# Designing a minibinder against CutA

Target, the bacterial divalent-cation tolerance protein CutA: MFRNLRLVYITTPTKDEAKSIASALLEQKLVACANIIEGMTSIYEWEGEIKEESECVLLLKAPYHNIARITKRVKSIHSADVPCVVSLTLTEQEGNEAFLDWILQQAPHSEYEIRSADDFQY

Starting binder, 81 residues: GITIKSKLPPEVNKLIIKYAEGAAKQLLEKFPEKYTYKELLEDVMVQFVDIAEAEPDEDPLEMFRRFFESNGLDFESVYNQ

Co-folded model of the target and the binder:
């Protein structure tokens, strides 16, 4: 199976916001699971100043076909105007196969009828 | 042959088949001993149908482009056929 999986990296200002995002995505079955890590220090330059903020990291495991919907949903919940929401490819066929299969089971695609090449309609 | 039963217009289904065939061929080259062409084609088609049904107002060509780029595939080679 070509799983086409992603690890989604999100930062949030608070754990409560990370939980709200994670809950919404899990309810829609867009992601398999979420990990929230507190105690992250964000350092960046904005408008000529170096900013330092305490934030949370939110990690999600999801199939590629949900990434556009995940990104849109995160942007609708996230308090920032330009939120950090990005994804990384999980290498195909590397890691625990049972766990990779479980990701797809938790965030399934819609059912479709796809036939063999012999059944292809013109 | 491949038949798609979905909520999509027939013209979108035809494009899905074309670009899924193109993507499956390139993925087969990347994973020559891991997958069959049929397996890749079916897996890609399922993903395309799911994305297209979730985003019915989006340009399907942009959806295919994003998929190809996200997987390190050459969209332009299929587009120019």
């Amino acid at each position: 199976m070509f799983r086409n999986l992603r690890l989604v990296y999100i930062t949030t200002p608070t754990k409560d916001e990370a939980k709200s995002i994670a809950s919404a995505l899990l309810e829609q079955k867009l992601v398999a699971c979420a990990n929230i890590i507190e105690g992250m220090t964000s350092i960046y330059e904005w408008e000529g100043e170096i900013k330092e903020e305490s934030e949370c990291v939110l990690l999600l495991k999801a199939p590629y076909h949900n990434i556009a919907r995940i990104t849109k949903r995160v942007k609708s919940i996230h308090s920032a105007d330009v939120p950090c929401v990005v994804s990384l490819t999980l290498t195909e066929q590397e890691g625990n196969e049972a766990f990779l299969d479980w990701i797809l089971q938790q965030a399934p695609h819609s059912e479709y009828e796809i036939r063999s090449a012999d059944d292809f309609q013109y | 042959g491949i038949t798609i039963k979905s909520k999509l217009p027939p013209e979108v289904n035809k494009l899905i088949i074309k670009y899924a065939e193109g993507a499956a061929k390139q993925l087969l080259e990347k994973f020559p001993e891991k997958y069959t062409y049929k397996e890749l084609l079916e897996d890609v088609m399922v993903q395309f149908v799911d994305i297209a049904e979730a985003e019915p107002d989006e340009d399907p060509l942009e959806m295919f482009r994003r998929f190809f780029e996200s997987n390190g595939l050459d969209f332009e080679s299929v587009y120019n056929q």

The binder's second helix lies across the site, reaching from the target's N-terminal M1 and F2 to a target helix bearing Y64, H65, R69 and K72. It also meets H109, Y112 and I114 in the target's C-terminal tail, beside which the binder's own N-terminus runs. The binder's third helix touches target N4, R6 and Y64.

All structures and outcomes here are a model's predictions, not laboratory measurements. Each step makes one or more swaps in the current lead, the best binder so far, and is judged against it.

## The target's tail and the patch around Y64

Step 1 applies T3Y+K5H+V46L+S70W to the starting binder. Binder T3 only brushes the tail, K5 forms a salt bridge with target E113, V46 rests against target H109, Y112 and I114, and S70 hydrogen-bonds to target R6 while touching Y64. The set is predicted to weaken binding. Y3 and H5 pair their backbones with target R115 and E113, but the salt bridge to E113 goes, as does the one between binder D50 and target R69. L46 leaves target I114, and W70 bonds to target R6 through its backbone. Lost charge pairing may outweigh the gains, though no swap can be singled out.

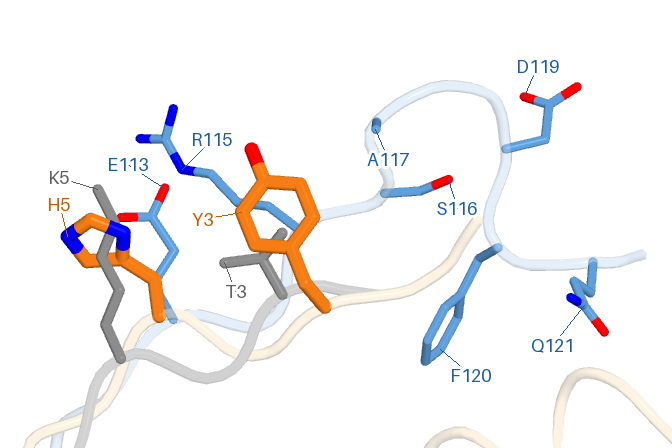
T3Y and K5H beside target E113 and R115, with old side chains in gray, new ones in orange and target residues in blue. Each close-up shows one of several predicted models, with close polar atoms joined by dashes; the text counts only contacts that most of the models share.

Step 2 makes S70E alone, replacing the serine that contacts target R6 and Y64. The swap is computed to be unfavorable. E70 still touches Y64, but loses the hydrogen bond to R6 and forms no salt bridge in its place. Binder D50 and E55 also lose their salt bridges. Together with the tryptophan result, this suggests that position 70 suits a small side chain.

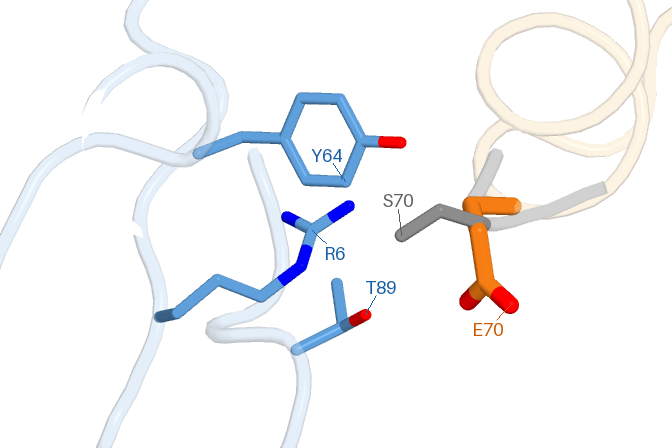
S70E among target R6, Y64 and T89.

Step 3 is L41F, at a second-helix leucine with no lasting hold on the target. The modelled interface improves, and this variant becomes the current lead. F41 reaches target F120, and the backbone of binder K34 gains a hydrogen bond to target Q93. The larger aromatic side chain probably spans a gap that leucine leaves open.

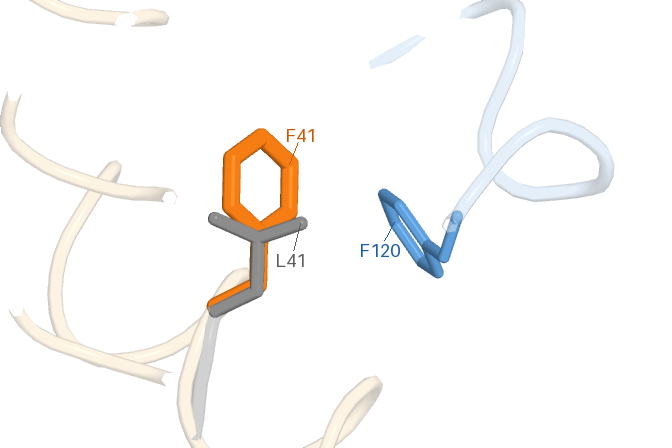
L41F next to target F120.

## Facing the target helix, Y64 to K72

Step 4 combines E42R+V46I+I51V+E55M. Binder E42 lies against target I114 and F120, V46 against target H109 and Y112, and I51 against target Y64 and H65, while E55 now only skims target A68, R69 and K72. By the model, the variant is less likely to bind. I46 adds target I114 and M55 settles on target A68, but R42 has little contact left. Binder V44 also parts from target F2, and binder F67 loses its backbone hydrogen bond to target Y64. The new nonpolar contacts apparently fail to repay these losses.

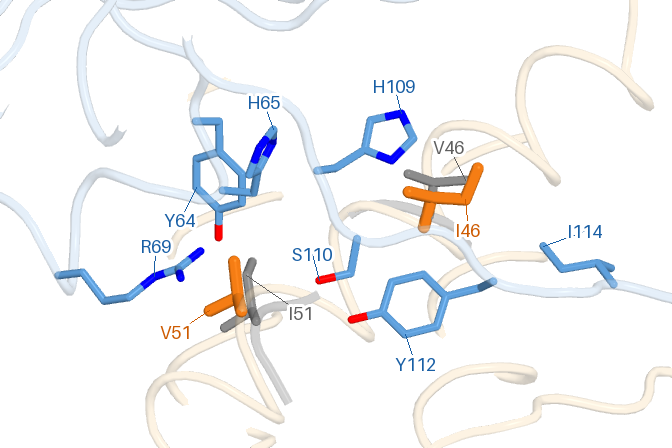
V46I and I51V with target Y64, H65, H109, Y112 and I114.

Step 5 tries K25R+F41L+V46I+I51V. Binder K25 has no regular partner, F41 touches target F120, and V46 and I51 sit on the target's tail and helix as before. Binding is predicted to weaken. R25 finds no partner, L41 gives up F120, and binder V44 and F67 suffer the same losses as in step 4. Undoing L41F plausibly costs something, and the repeated losses may trace to the shared V46I+I51V pair.

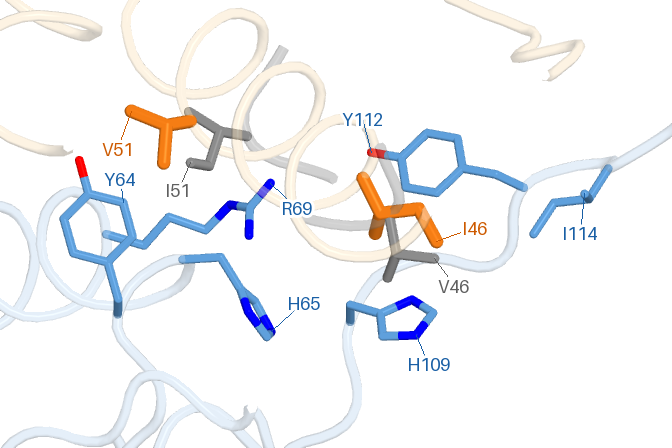
V46I and I51V shown against target Y64, H65, H109 and Y112.

Step 6 is the single swap E55L, at the loop glutamate loosely adjoining target A68, R69 and K72. The modelled interface deteriorates. L55 makes only glancing contact with A68 and R69, so the contacts say little. A likely cost is the removal of a negative charge near the target's arginine and lysine, where attraction can act without a steady salt bridge.

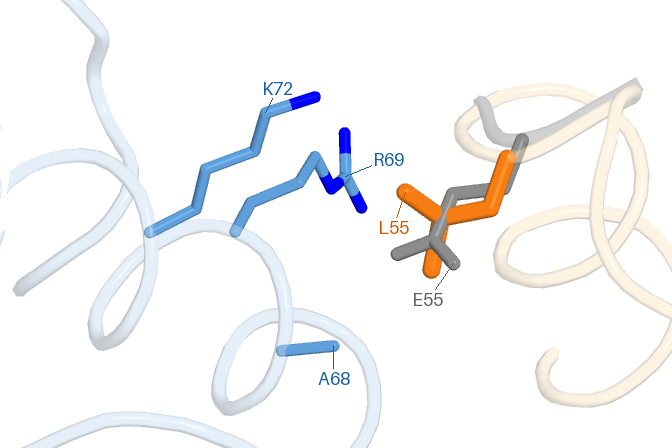
E55L near target A68, R69 and K72.

Step 7 replaces the same lightly engaged glutamate with a larger residue, E55W. This is computed to be unfavorable. W55 does cover target A68, R69 and K72, but binder Q47 loses its packing against target N4, and binder I51 against target Y64. Added bulk seems a poor substitute for the charge, and may displace neighbors.

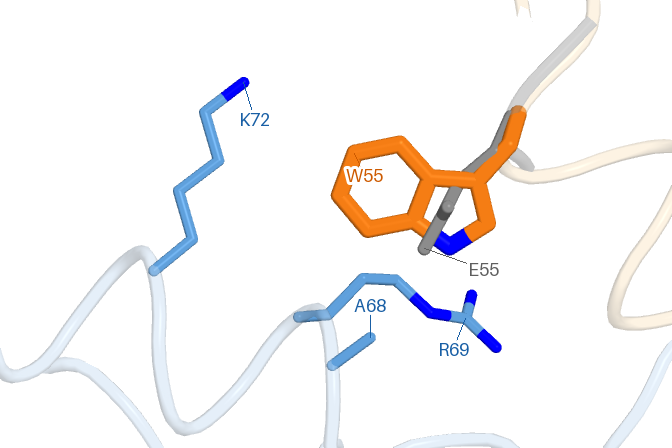
E55W alongside target A68, R69 and K72.

## Along the target's tail

Step 8 makes K38R, at a binder lysine that leans on target F120. Predicted binding is essentially unchanged, and the current lead keeps its lysine. R38 leaves F120 and just grazes target S116, which suggests that the lysine's contact contributes little.

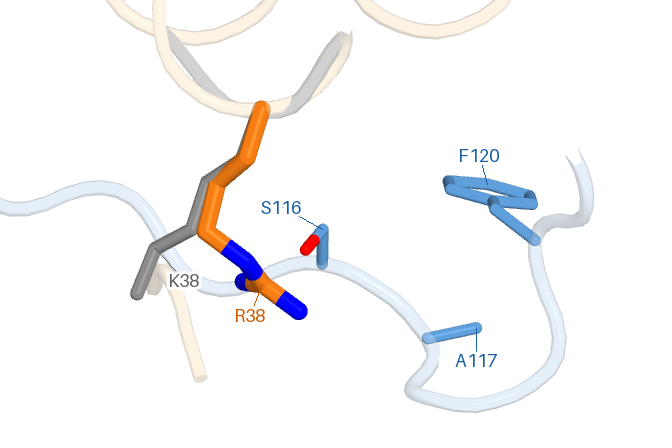
K38R with target S116, A117 and F120.

Step 9 is E29A, in the binder's first helix, where the glutamate makes no persistent target contact. The swap is computed to be neutral and is not kept. A29 makes none either, as expected of a position outside the working interface.

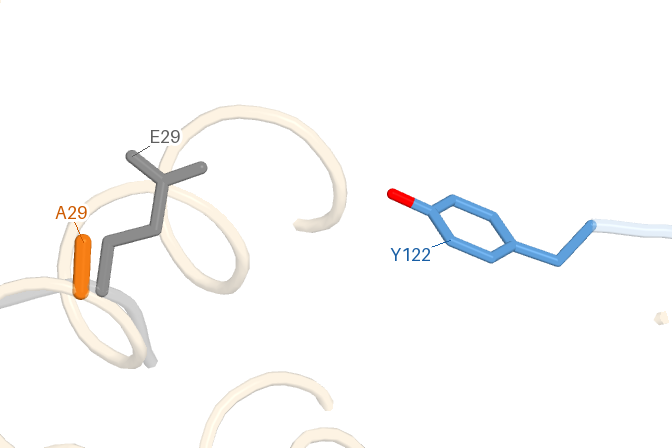
E29A with target Y122.

Step 10 pairs K5N+V49L. Binder K5 has a backbone hydrogen bond and a salt bridge to target E113, but also lies near the positive charge of target R115; binder V49 touches target Y112. The pair is predicted to strengthen binding and joins L41F in the current lead. N5 keeps the backbone pairing, adds a side-chain hydrogen bond to the E113 backbone and contacts Y112. L49 stays on Y112 and gains a backbone hydrogen bond to it, while binder S6 closes in too. Enclosing the tyrosine and relieving repulsion from R115 may both help, but the swaps' shares cannot be separated.

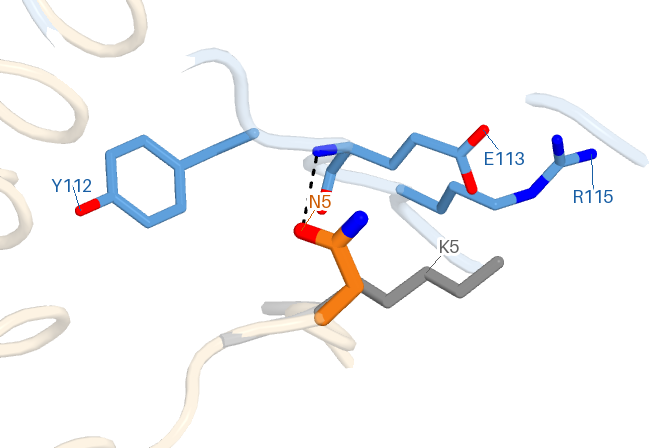
K5N beside target Y112, E113 and R115.

Step 11 introduces V46I+P60D. Binder V46 contacts target H109 and Y112, whereas P60, in the third helix, has no stable partner. The model finds the variant about as likely to bind, so the current lead stands. I46 holds H109 but not Y112, D60 stays unengaged, and binder E55 moves against target R69. The extra carbon at position 46 appears to be tolerated without clear benefit.

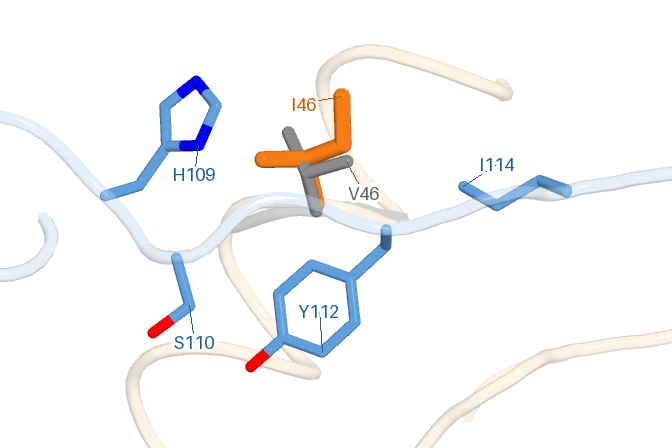
V46I among target H109, S110, Y112 and I114.

## The binder's second helix and flanking loops

Step 12 makes A54V, where the binder's alanine rests on target R69. The swap is predicted to weaken binding. V54 touches the same arginine and gains nothing else. The contacts do not explain the result, though valine's lower preference for helices could contribute.

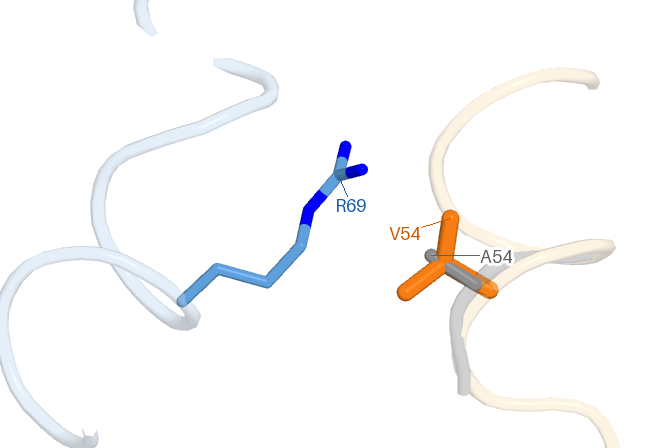
A54V against target R69.

Step 13 is T36S, at a binder loop residue with no sustained target contact. The modelled interface holds about level, and the swap is left behind. S36 is likewise unengaged, although binder E39 picks up contact with target M1. The threonine's methyl group seems dispensable.

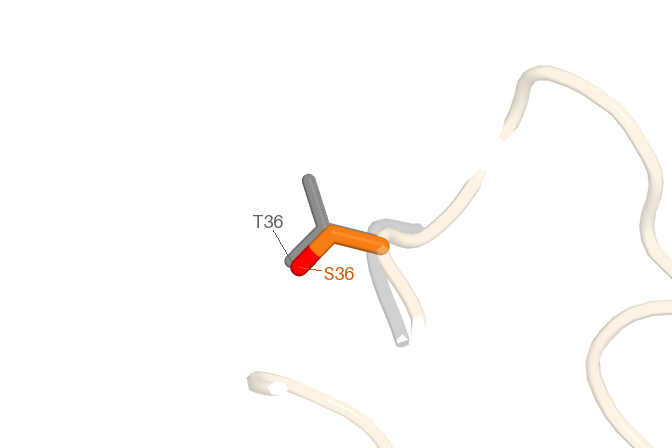
T36S, with no target residue near enough to draw.

Step 14 brings together N5K+V46I+I51V+F68Y. Binder N5 bonds to the backbone of target E113 and touches Y112; V46 meets target H109 and Y112, I51 meets target Y64 and H65, and F68 has no steady partner. By the model, this variant is far less likely to bind. K5 scarcely reaches E113, while I46 and V51 keep their partners and Y68 gains none. Binder S6 slips from target Y112, and the V44 and F67 losses of step 4 recur. Release of the target's tail is a plausible cause, though the other swaps may add to it.

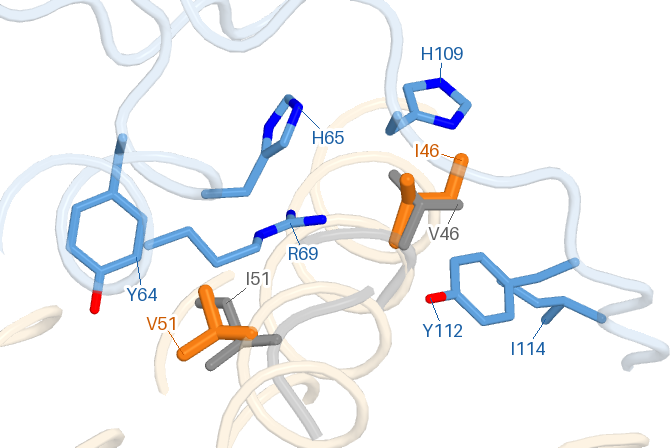
V46I and I51V amid target Y64, H65, R69, H109 and Y112.

Step 15 tries E42R+V46I+I51T+A54V. Binder E42 now only grazes target I114, V46 and I51 have the partners just described, and A54 touches target R69. The combination is computed to be favorable, and all its swaps pass into the current lead. V54 spreads across target A68, R69 and K72, with a backbone hydrogen bond to K72. R42 and T51 touch the target lightly, and I46 retains target H109 and Y112. Binder Q47 gains contact with target Y64 and a hydrogen bond to the F2 backbone, and binder D50 adds one to target Y112, although binder S6 and V44 lose packing.

Since A54V alone is unfavorable, its surroundings evidently matter. A smaller, polar residue at position 51 may let the helix settle so that V54 fits, but no variant isolates that effect.

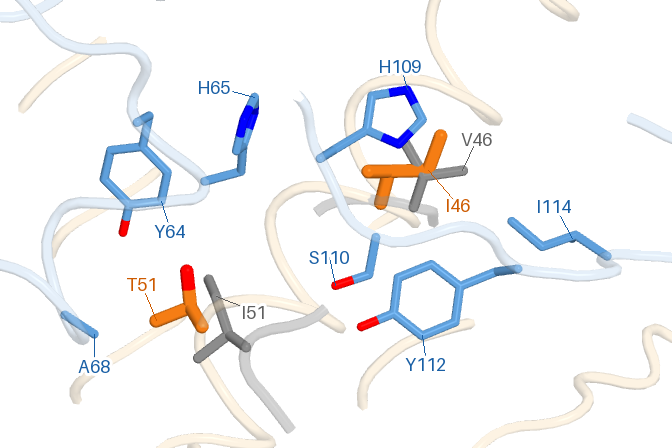
V46I and I51T with target Y64, H65, A68, H109 and Y112.

## Polar contacts across the site

Step 16 applies N5K+F31Y+R42K+E55M. Binder N5 holds target Y112 and E113, F31 lies on target E92 and Q93, R42 skims the tail, and E55 forms a salt bridge with target K72. The modelled interface deteriorates sharply. K5 keeps the backbone pairing but loses the side-chain hydrogen bond and returns a positive charge to the vicinity of target R115. Y31 keeps only E92, and K42 disengages. M55 trades the salt bridge for contact with target A68, while binder V54 loses its packing on A68 and K72. Poorer charge matching at positions 5 and 55 would fit the earlier steps.

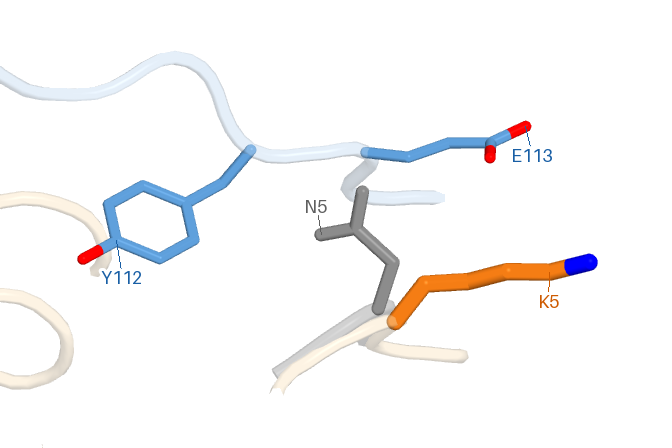
N5K next to target Y112 and E113.

Step 17 makes L27W+K34T+D50Q+F67V. Binder L27 and F67 both touch target F2, F67 also meets target Y64, and K34 lies against target Q93. Binder D50 forms a salt bridge with target R69 and hydrogen-bonds to target S110 and Y112. Binding is predicted to weaken greatly. The model cannot place this variant reliably, so its new contacts are unknown. Neutralizing D50 and reshaping the nonpolar surface around target F2 are both reasonable suspects.

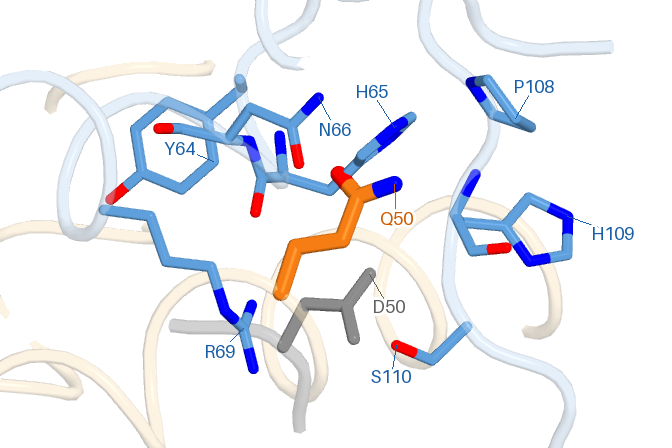
D50Q near target H65, R69, H109 and S110, with the variant overlaid on the earlier design's pose.

Step 18 combines K34R+L49V+E55M+N71L. Binder K34 contacts target Q93, L49 contacts target Y112, E55 pairs with target K72, and N71 sits loosely by target F2, N4, R6 and T89. The set is computed to be strongly unfavorable. R34 and V49 keep their partners, and M55 again exchanges the salt bridge for target A68. L71 presses against target F2 and N4, while binder F67 loses F2 and binder V54 loses its packing on K72. The leucine may displace an existing contact, compounding the lost charge.

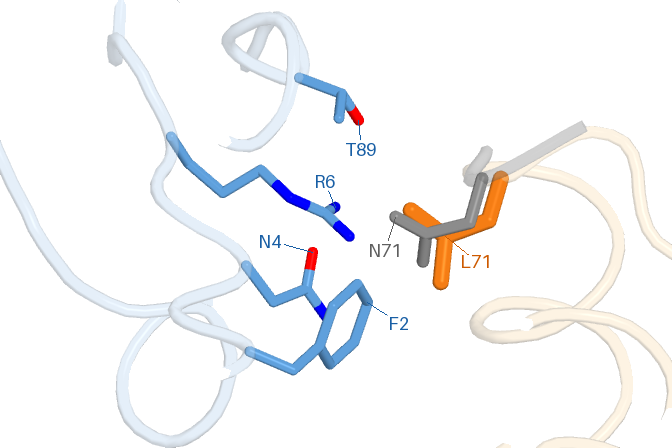
N71L among target F2, N4, R6 and T89.

Step 19 is N5M+K38V+E53L+V54D. Binder N5 grips target Y112 and E113, K38 now lacks a steady partner, E53 hydrogen-bonds to target Y112, and V54 covers target A68, R69 and K72. The model rates the variant much less likely to bind. M5 lets go of the tail, V38 stays unengaged, and L53 touches Y112 without the hydrogen bond. D54 gains a salt bridge to R69 but abandons A68 and K72. That new charge pair probably cannot offset the looser hold on both tail and helix.

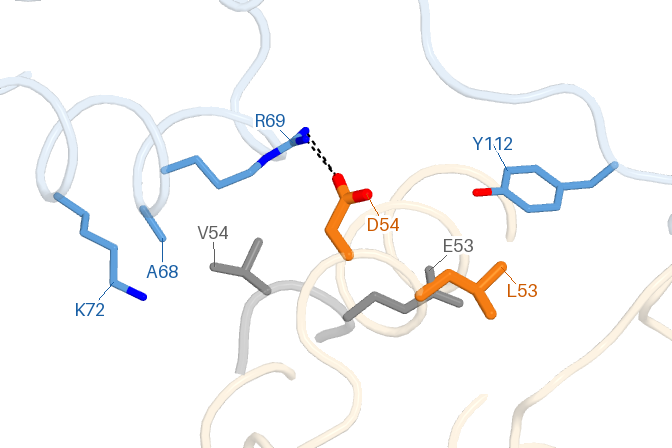
V54D and E53L with target A68, R69, K72 and Y112.

## The whole interface

The best design is the step 15 variant, which carries K5N+L41F+E42R+V46I+V49L+I51T+A54V. By the model, it is far more likely to bind than the starting binder, and its interface is predicted with confidence.

Its sequence: GITINSKLPPEVNKLIIKYAEGAAKQLLEKFPEKYTYKELFRDVMIQFLDTAEVEPDEDPLEMFRRFFESNGLDFESVYNQ

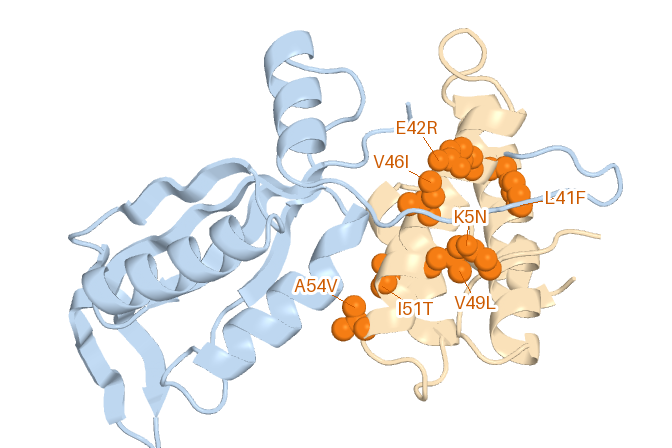
The whole final complex, with the target in pale blue, the binder in pale orange and side chains that differ from the start as orange spheres.

## What the predictions favor against CutA

Along the target's tail, the predictions favor backbone pairing by the binder's N-terminus and close packing around target Y112. Asparagine suits binder position 5, where it bonds to the target E113 backbone without bringing a positive charge near R115. Aliphatic residues at binder 46 and 49 and a hydrogen-bonding glutamate at 53 surround the tyrosine. Phenylalanine at 41 is favorable when introduced, although its contact with target F120 does not persist in the final complex.

Against the target helix, the favored design pairs binder D50 and E55 with target R69 and K72. The evidence is most direct at 55, where every hydrophobic replacement, alone or in company, lowers predicted binding. Valine at 54 is favored only alongside I51T, V46I and E42R.

Around target M1 and F2, the best design keeps nonpolar binder L27, L40 and F67, with hydrogen bonds from binder Y35, D43 and Q47, though none is tested singly. Nearby, the small hydroxyl side chain of binder S70 suits target R6.

The predictions argue against larger residues at binder 70, lysine or methionine at 5, loss of the acid at 55, and combinations containing I51V. More broadly, they tend to disfavor nonpolar contact gained at the expense of an existing hydrogen bond or charge pair.